Tuning a nanobody against an HPF/RaiA family protein

The target is an HPF/RaiA family ribosome-associated protein from an Acidobacteriota bacterium. The site lies mostly on its beta strands and adjoining loops, where arginines mingle with hydrophobic and small polar residues. No experiments were involved: structures and outcomes alike are computational predictions.

Target sequence: MRMVIGQSTGWPPGSADLIRTRLEFALGRFAGRVRSLRVSCTDVNGARGGVDKRCLISIRLTRSHRVIVIDDVDADHAIAIDRAAHRAARAVARAVEWEHDWRVTPR

Starting nanobody: QVQLQESGGGLVQAGGSLRLSCVASGRGFELNTYVWFRQAPGKERKFVAAIEDTATGYAESVKGRFTISRDNAKNTVHLQMNSLKPEDTAVYYCHSLDAYNAAQYWGKGTQVTVSS

In silico complex, binder last:
């Protein structure tokens, strides 16, 4: 499964490896349906404190004209990654389920 | 390597329309993914719409009202915003991720204000 992971300087070392591991676990069963997977990691808020790690995941599926986007923000980068990965898996599962329903629907 | 510049923001009455533009300069349209975000006062920056090649995706709050599109000849991505509501008031940001080198780019934002 091909991933492009863009990081900003506010993320801990090894964050890209964590992201790859979590997304491979979460999306591995859909690997044949994922056309592209892009992750943008940003650190948006030094001076404001609080929630400042954004994990943005963009997913294209084969045979789809939609981009699935998951946008998750947390003070803790690992929480943002884990939650985004779970949300991505749910979104992909629903999209694959919709594709199945379309193919079996009369007309 | 790539710079993004938004334009088209302004003040509009509820029910009105605006068209935002994001112009990419530098490498041209080898950038495959563009995303619009918005940030309301005192709130987090939130996803609005995305385009990758011809594929599009929208936040539920804007589906049916906003349309993202791109013009490769002008290196420009547009956000057509119709049926605007006061809740759409925000600074709108353009973002792109370069698929080859994973570089991220953000514009400076353009203010949209929707009055009742």
């Amino acid at each position: 499964m091909r991933m492009v992971i863009g990081q900003s300087t506010g993320w801990p070392p090894g964050s890209a490896d964590l992201i790859r591991t979590r997304l491979e676990f979460a999306l591995g069963r859909f690997a044949g349906r994922v056309r592209s997977l892009r992750v943008s990691c940003t650190d948006v808020n030094g001076a404001r404190g609080g929630v400042d790690k954004r994990c943005l995941i963009s997913i294209r599926l084969t045979r789809s004209h939609r981009v699935i986007v998951i946008d998750d923000v947390d003070a803790d980068h690992a929480i943002a990654i884990d939650r985004a990965a779970h949300r991505a898996a749910r979104a992909v599962a629903r999209a694959v389920e919709w594709e199945h329903d379309w193919r079996v629907t009369p007309r | 390597q790539v710079q993004l510049q938004e334009s088209g923001g302004g003040l509009v009455q509820a029910g009105g329309s605006l068209r935002l533009s994001c112009v990419a300069s530098g490498r041209g349209f080898e950038l495959n993914t563009y995303v619009w975000f918005r940030q309301a006062p005192g709130k987090e920056r939130k996803f609005v719409a995305a385009i990758e090649d011809t594929a599009t995706g929208y936040a539920e709050s804007v589906k049916g009202r906003f349309t993202i599109s791109r013009d490769n000849a002008k290196n420009t991505v547009h956000l057509q915003m119709n049926s605007l509501k006061p809740e759409d008031t925000a600074v709108y940001y353009c973002h792109s991720l370069d698929a080859y080198n994973a570089a991220q780019y953000w514009g400076k934002g353009t203010q949209v204000t929707v009055s009742s």

Numbering runs sequentially along each chain, without an antibody scheme. At the start, the binder's CDR2 loop meets target Arg38, Arg60 and His65 to Val67, while CDR3 reaches target Gly6 and Ser40. Framework residues cover target Arg54, Leu56 and Val69. Every swap is made in the binder, and each design is compared with the reference, the best design so far.

What does A55Q + A99L do? It ranks far lower, and no reliable binding pose emerges. Binder Ala55 had nestled against target Arg60, His65 and Arg66, while Ala99 grazed target Val4 and Arg38. Larger side chains may not fit, but either swap could be responsible.

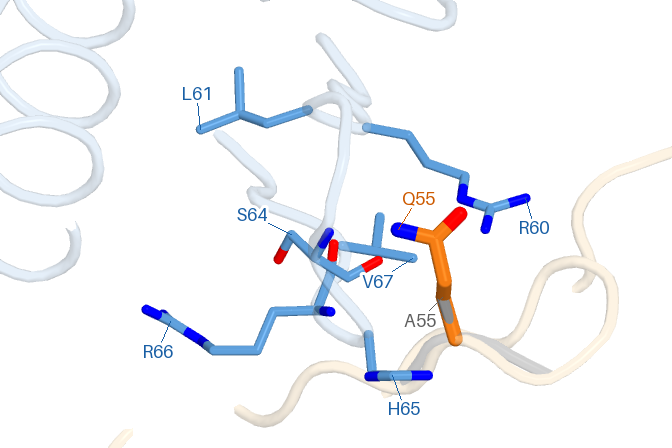
A55Q laid onto the earlier pose near target Arg60, His65 and Arg66, with the old side chain gray, the new one orange and target residues blue. Only one of the repeated predictions is pictured each time, with dashes for its possible hydrogen bonds; the text counts only contacts that most of the models share.

How does N32D + T54S fare? It is predicted to bind better and becomes the reference. Binder Asn32 only brushed target Arg38, whereas the negatively charged Asp32 forms a salt bridge with it. That is a plausible source of the gain, though T54S, with no lasting contact before or after, could contribute.

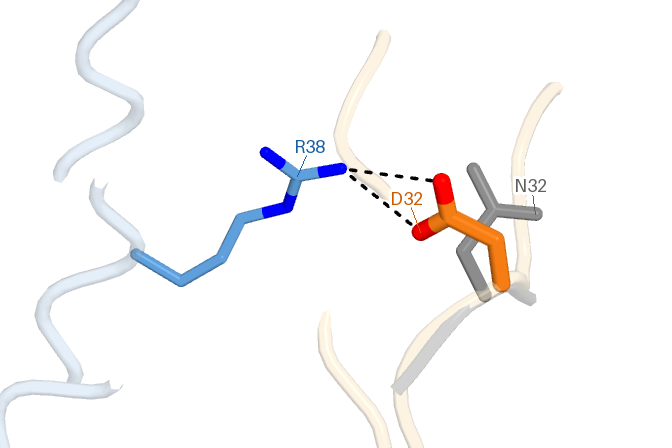
N32D beside target Arg38.

What about S54A + L97F? The pair is predicted to be severely damaging, leaving no trustworthy pose. Binder Ser54 had no regular contact, but Leu97 rested against target Val4 and Arg38. An aromatic ring may be too bulky there, although the two swaps are not separated.

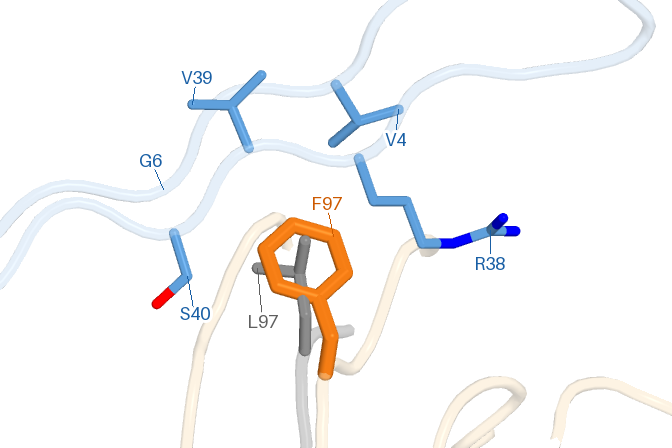
L97F with target Val4, Gly6, Arg38, Val39 and Ser40.

Where does Y34H + D53E land? It ranks higher and is carried forward as the reference. Binder Glu53 keeps the salt bridge that Asp53 made with target Arg60, and neither Tyr34 nor His34 touches the target consistently. Around target Arg38, the binder loses the Asp32 salt bridge and the Leu97 contact, but gains hydrogen bonds from Thr33 and the backbone of Leu31.

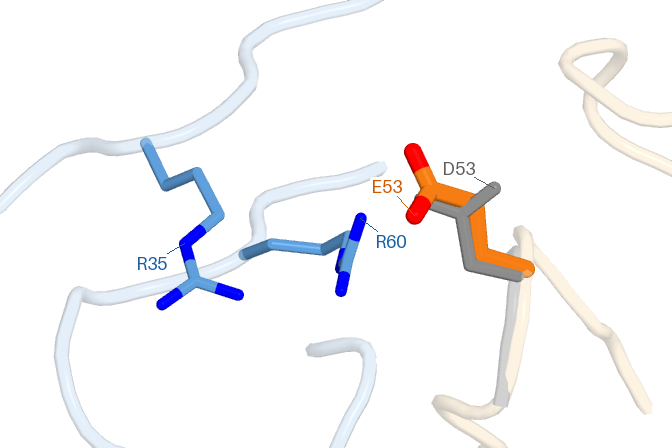
D53E with target Arg35 and Arg60.

What happens with the reversal E53D? The ranking is essentially unchanged, so the reference keeps Glu53. Either acid pairs with target Arg60, although binder Glu52 loses its own bridge to that arginine here. Since length at position 53 seems to matter little, the previous gain probably owes more to His34, acting indirectly.

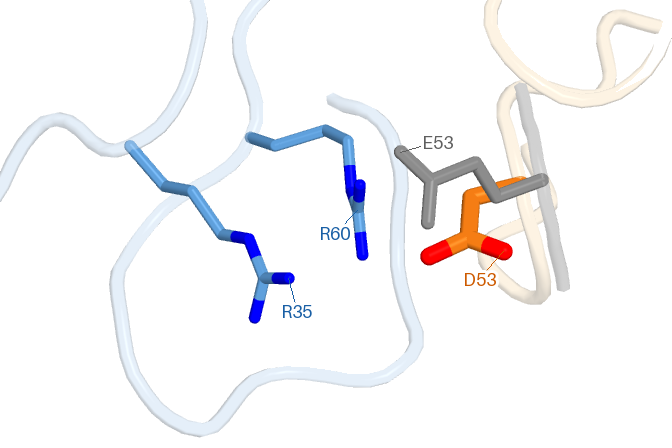
E53D with target Arg35 and Arg60.

What comes of A99P? The modelled interaction gets stronger, making this the new reference. Binder Ala99 only skimmed target Arg2, Val4 and Arg38. Pro99 settles against Arg38, and binder Leu97 regains its contact with that residue. Proline restricts the backbone, so it may hold CDR3 in a suitable shape while offering a compact surface to the arginine.

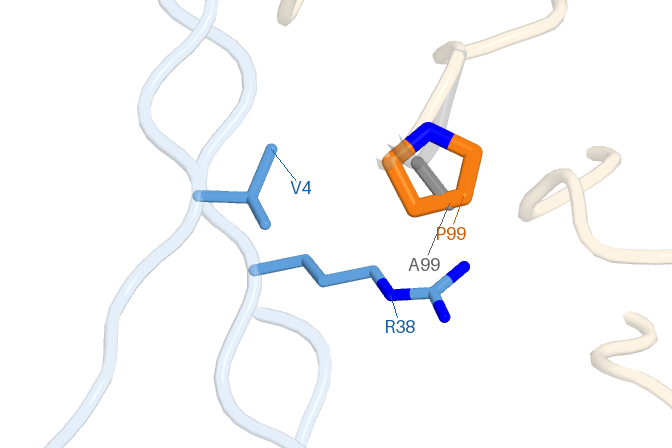
A99P near target Val4 and Arg38.

How about L31R + Q104F? This design is far inferior by the score. Binder Arg31 retains the backbone hydrogen bond to target Arg38. Phe104 spreads over target Gly6 to Ser8 and Ser40 to Thr42, but cannot make Gln104's hydrogen bonds to the backbone of target Gly6 and Cys41. The framework also loses backbone hydrogen bonds to target Arg54 and Asp71. Lost polar contacts or added positive charge could explain the drop.

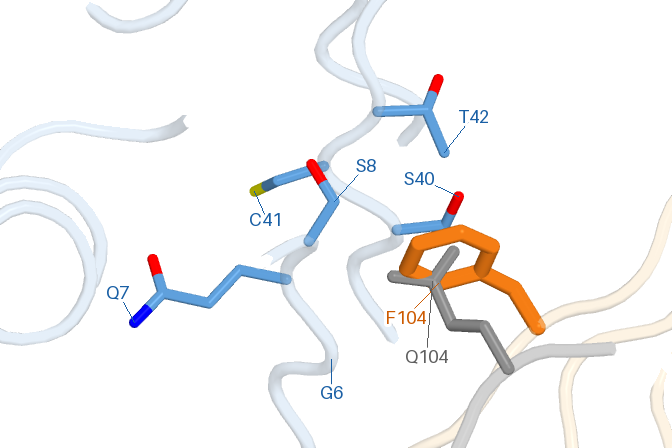
Q104F with target Gly6, Gln7, Ser8, Ser40, Cys41 and Thr42.

What is the effect of T33K + L97R? It ranks much lower, and the complex cannot be modelled with confidence. Binder Thr33 had hydrogen-bonded to target Arg38, and Leu97 had leaned on it. Both swaps put long, positive side chains near that arginine, so repulsion and crowding are likely explanations.

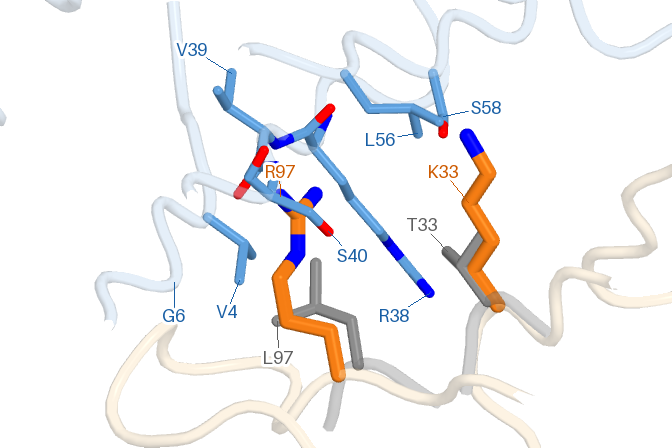
L97R and T33K laid onto the earlier pose near target Val4, Arg38, Ser40 and Leu56.

And P99Q? It is predicted to bind much worse. Binder Gln99 trades proline's snug contact with target Arg38 for a hydrogen bond, while Leu31 loses its backbone bond to the same residue. New polar contacts with target Arg35 and Ser40 do not compensate, which suggests that proline's compactness and rigidity are worth more.

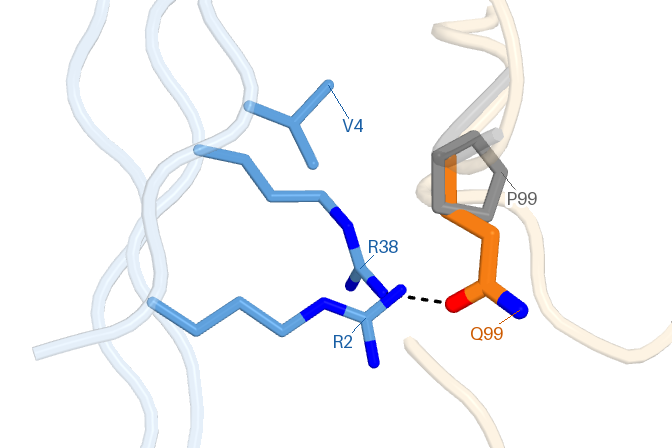
P99Q with target Arg2, Val4 and Arg38.

How does L97I compare? The modelled interaction gets far weaker. Binder Leu97 touched target Val4 and Arg38, whereas Ile97 lies against Arg38 and Ser40 and adds a backbone hydrogen bond to Arg38. Binder Pro99 loses its hold on target Arg38, and Glu52 its bond to target Ser36. Isoleucine branches closer to the backbone, so shape appears to matter here beyond hydrophobicity.

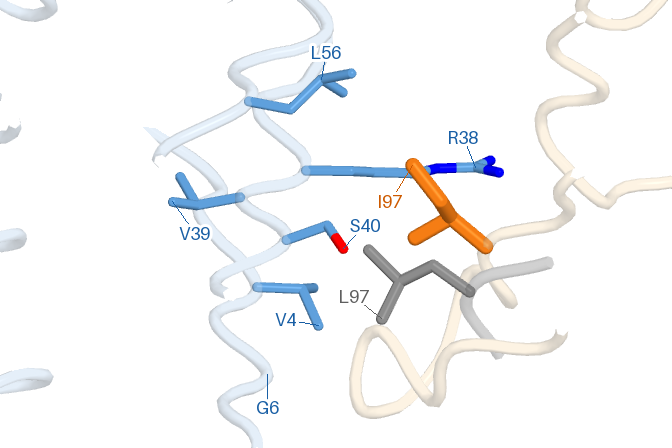
L97I among target Val4, Arg38, Ser40 and Leu56.

What does D32A + E52Q bring? It ranks lower. Binder position 32 makes only glancing contact with target Arg38 either way. Gln52 preserves Glu52's hydrogen bond to target Ser36 and still touches Arg38 and Arg60, but its neutral amide forms neither salt bridge. That is the likelier cost, though both swaps remove negative charge.

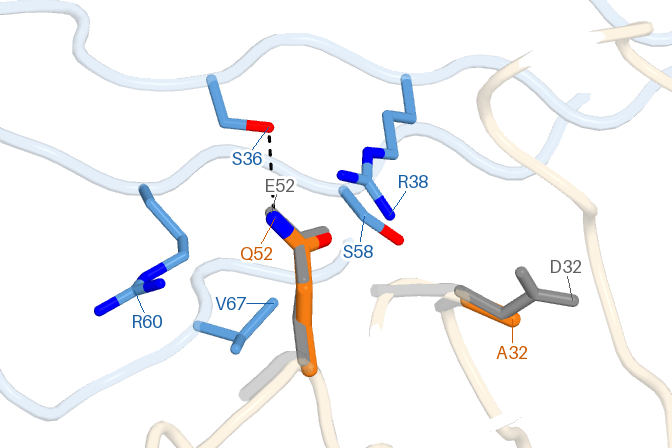
E52Q and D32A with target Ser36, Arg38, Ser58, Arg60 and Val67.

What follows from G57S + A102G? The design is predicted to bind far worse. Binder Ser57 presses on target Val67 and Val69, where glycine hardly reached Val67, and position 102 stays at the fringe of target Val4 to Gln7. Binder Thr56 loses its backbone bond to target His65, and Leu97 leaves target Val4. Adding or removing a glycine changes backbone freedom, so either loop may have shifted.

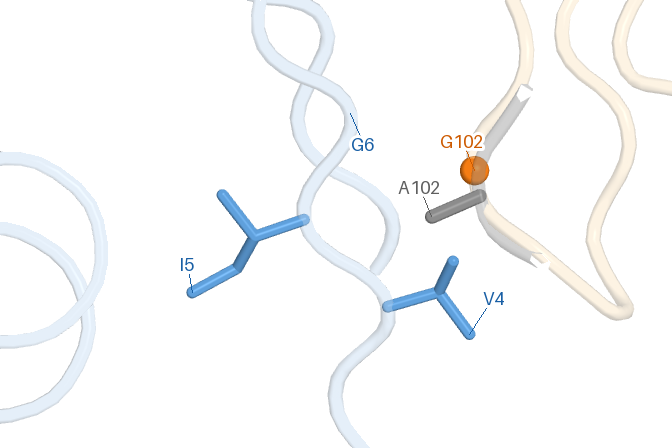
A102G near target Val4, Ile5 and Gly6.

Where does T56I rank? It comes in lower than the reference. Binder Ile56 keeps threonine's backbone hydrogen bonds with target His65 and Val67, while Leu97 slips away from target Val4. A small polar side chain may suit this spot, but the local contacts do not explain the loss.

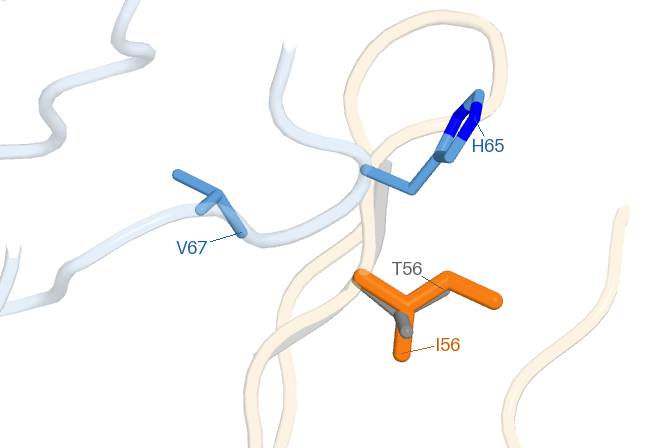
T56I beside target His65 and Val67.

How does T56H + A102H do? It is predicted to be strongly damaging. The backbone bonds at binder position 56 again survive, and His102 makes fuller contact with target Val4 and Ile5 than alanine did. Binder His95 and Gln104 even gain hydrogen bonds to target Ser40. These contacts offer no clear reason for the fall.

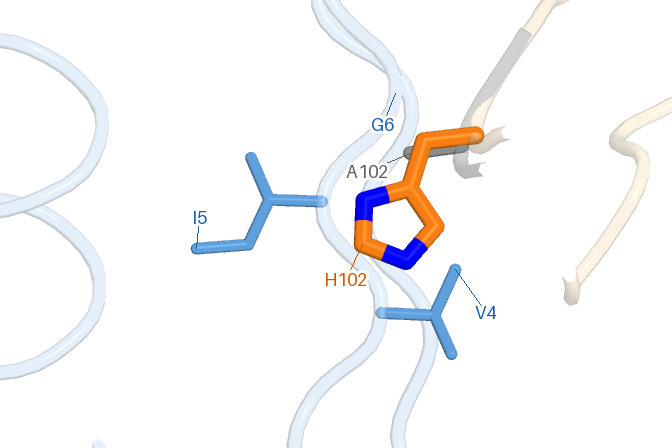
A102H with target Val4, Ile5 and Gly6.

What about A55P + A102G? It is greatly inferior by the score. Binder Pro55 adds target Val67 to alanine's contacts, and Gly102 remains peripheral. However, binder Thr56 loses its backbone bond to target His65, and Glu52 loses its salt bridge to target Arg60 and switches its hydrogen bond from Ser36 to Ser58. Proline may distort CDR2, but A102G, shared with another much weaker design, is also a suspect.

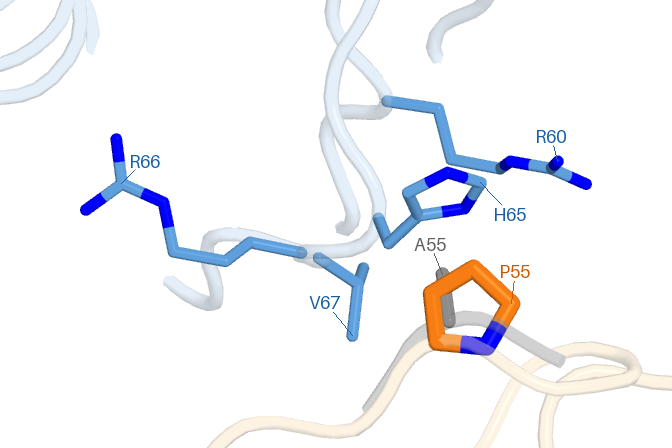
A55P against target Arg60, His65, Arg66 and Val67.

What happens with L31F + V35L? The modelled interaction gets weaker. Binder Phe31 keeps the backbone bond to target Arg38, while Leu35 contacts target Val69 instead of valine's partner, Leu56. Binder Leu97 and Pro99 both come away from target Arg38, hinting that added bulk disturbs the neighboring fit.

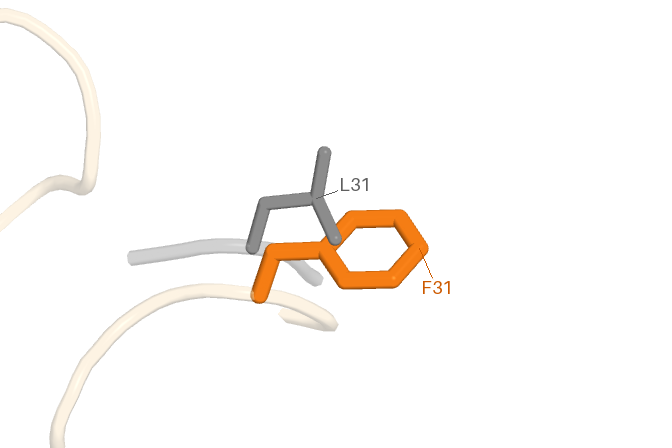
L31F, with no target residue close enough to be drawn.

How does A50V + P99E turn out? It ranks far lower. Binder Val50 contacts target Val67, where alanine only grazed Val69, and Glu99 replaces proline's close contact with salt bridges to target Arg2 and Arg38. Binder Leu31, Glu52 and Ala55 lose contacts with target Arg38, Ser36 and Arg66, respectively. As with glutamine, giving up proline may outweigh the new polar bonds, though A50V could share the blame.

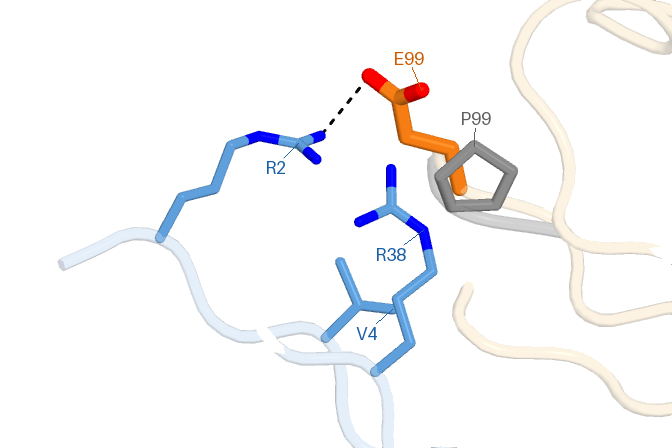
P99E with target Arg2, Val4 and Arg38.

The best design overall is the reference established by A99P, carrying N32D + Y34H + D53E + T54S + A99P. It ranks far higher than the start, and its interface is predicted with confidence.

Final nanobody: QVQLQESGGGLVQAGGSLRLSCVASGRGFELDTHVWFRQAPGKERKFVAAIEESATGYAESVKGRFTISRDNAKNTVHLQMNSLKPEDTAVYYCHSLDPYNAAQYWGKGTQVTVSS

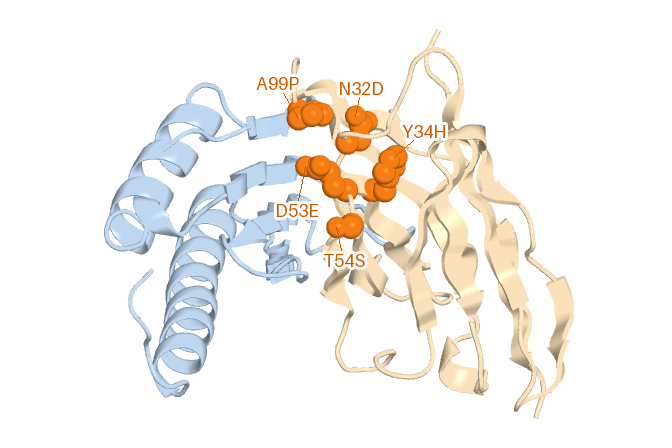
The final complex, with the target pale blue, the binder pale orange and side chains that differ from the start as orange spheres.

The predictions favor a binder built around target Arg38 and Arg60. Binder Glu52 bridges both, and either acid at position 53 serves Arg60. Arg38 also takes hydrogen bonds from binder Thr33 and the Leu31 backbone, along with close contact from Leu97 and Pro99. Those last two have the clearest support from single swaps: leucine over isoleucine at 97, and proline over alanine or glutamine at 99.

Elsewhere, the predictions favor keeping a small Ala55, a polar Thr56 whose backbone pairs with target His65 and Val67, and Gln104 to bond with the backbone of target Gly6 and Cys41. Binder Val35, Phe37, Phe47 and Trp106 supply hydrophobic cover for target Leu56, Val69 and Thr42. His34 appears useful without touching the target.

The changes to avoid, judging mostly from paired swaps, are positive charge near target Arg38, neutralizing binder Glu52, and extra bulk or altered backbone freedom in the loops, apart from proline at 99. On this target, a new hydrogen bond or salt bridge is no guarantee of better predicted binding when it displaces a close existing fit.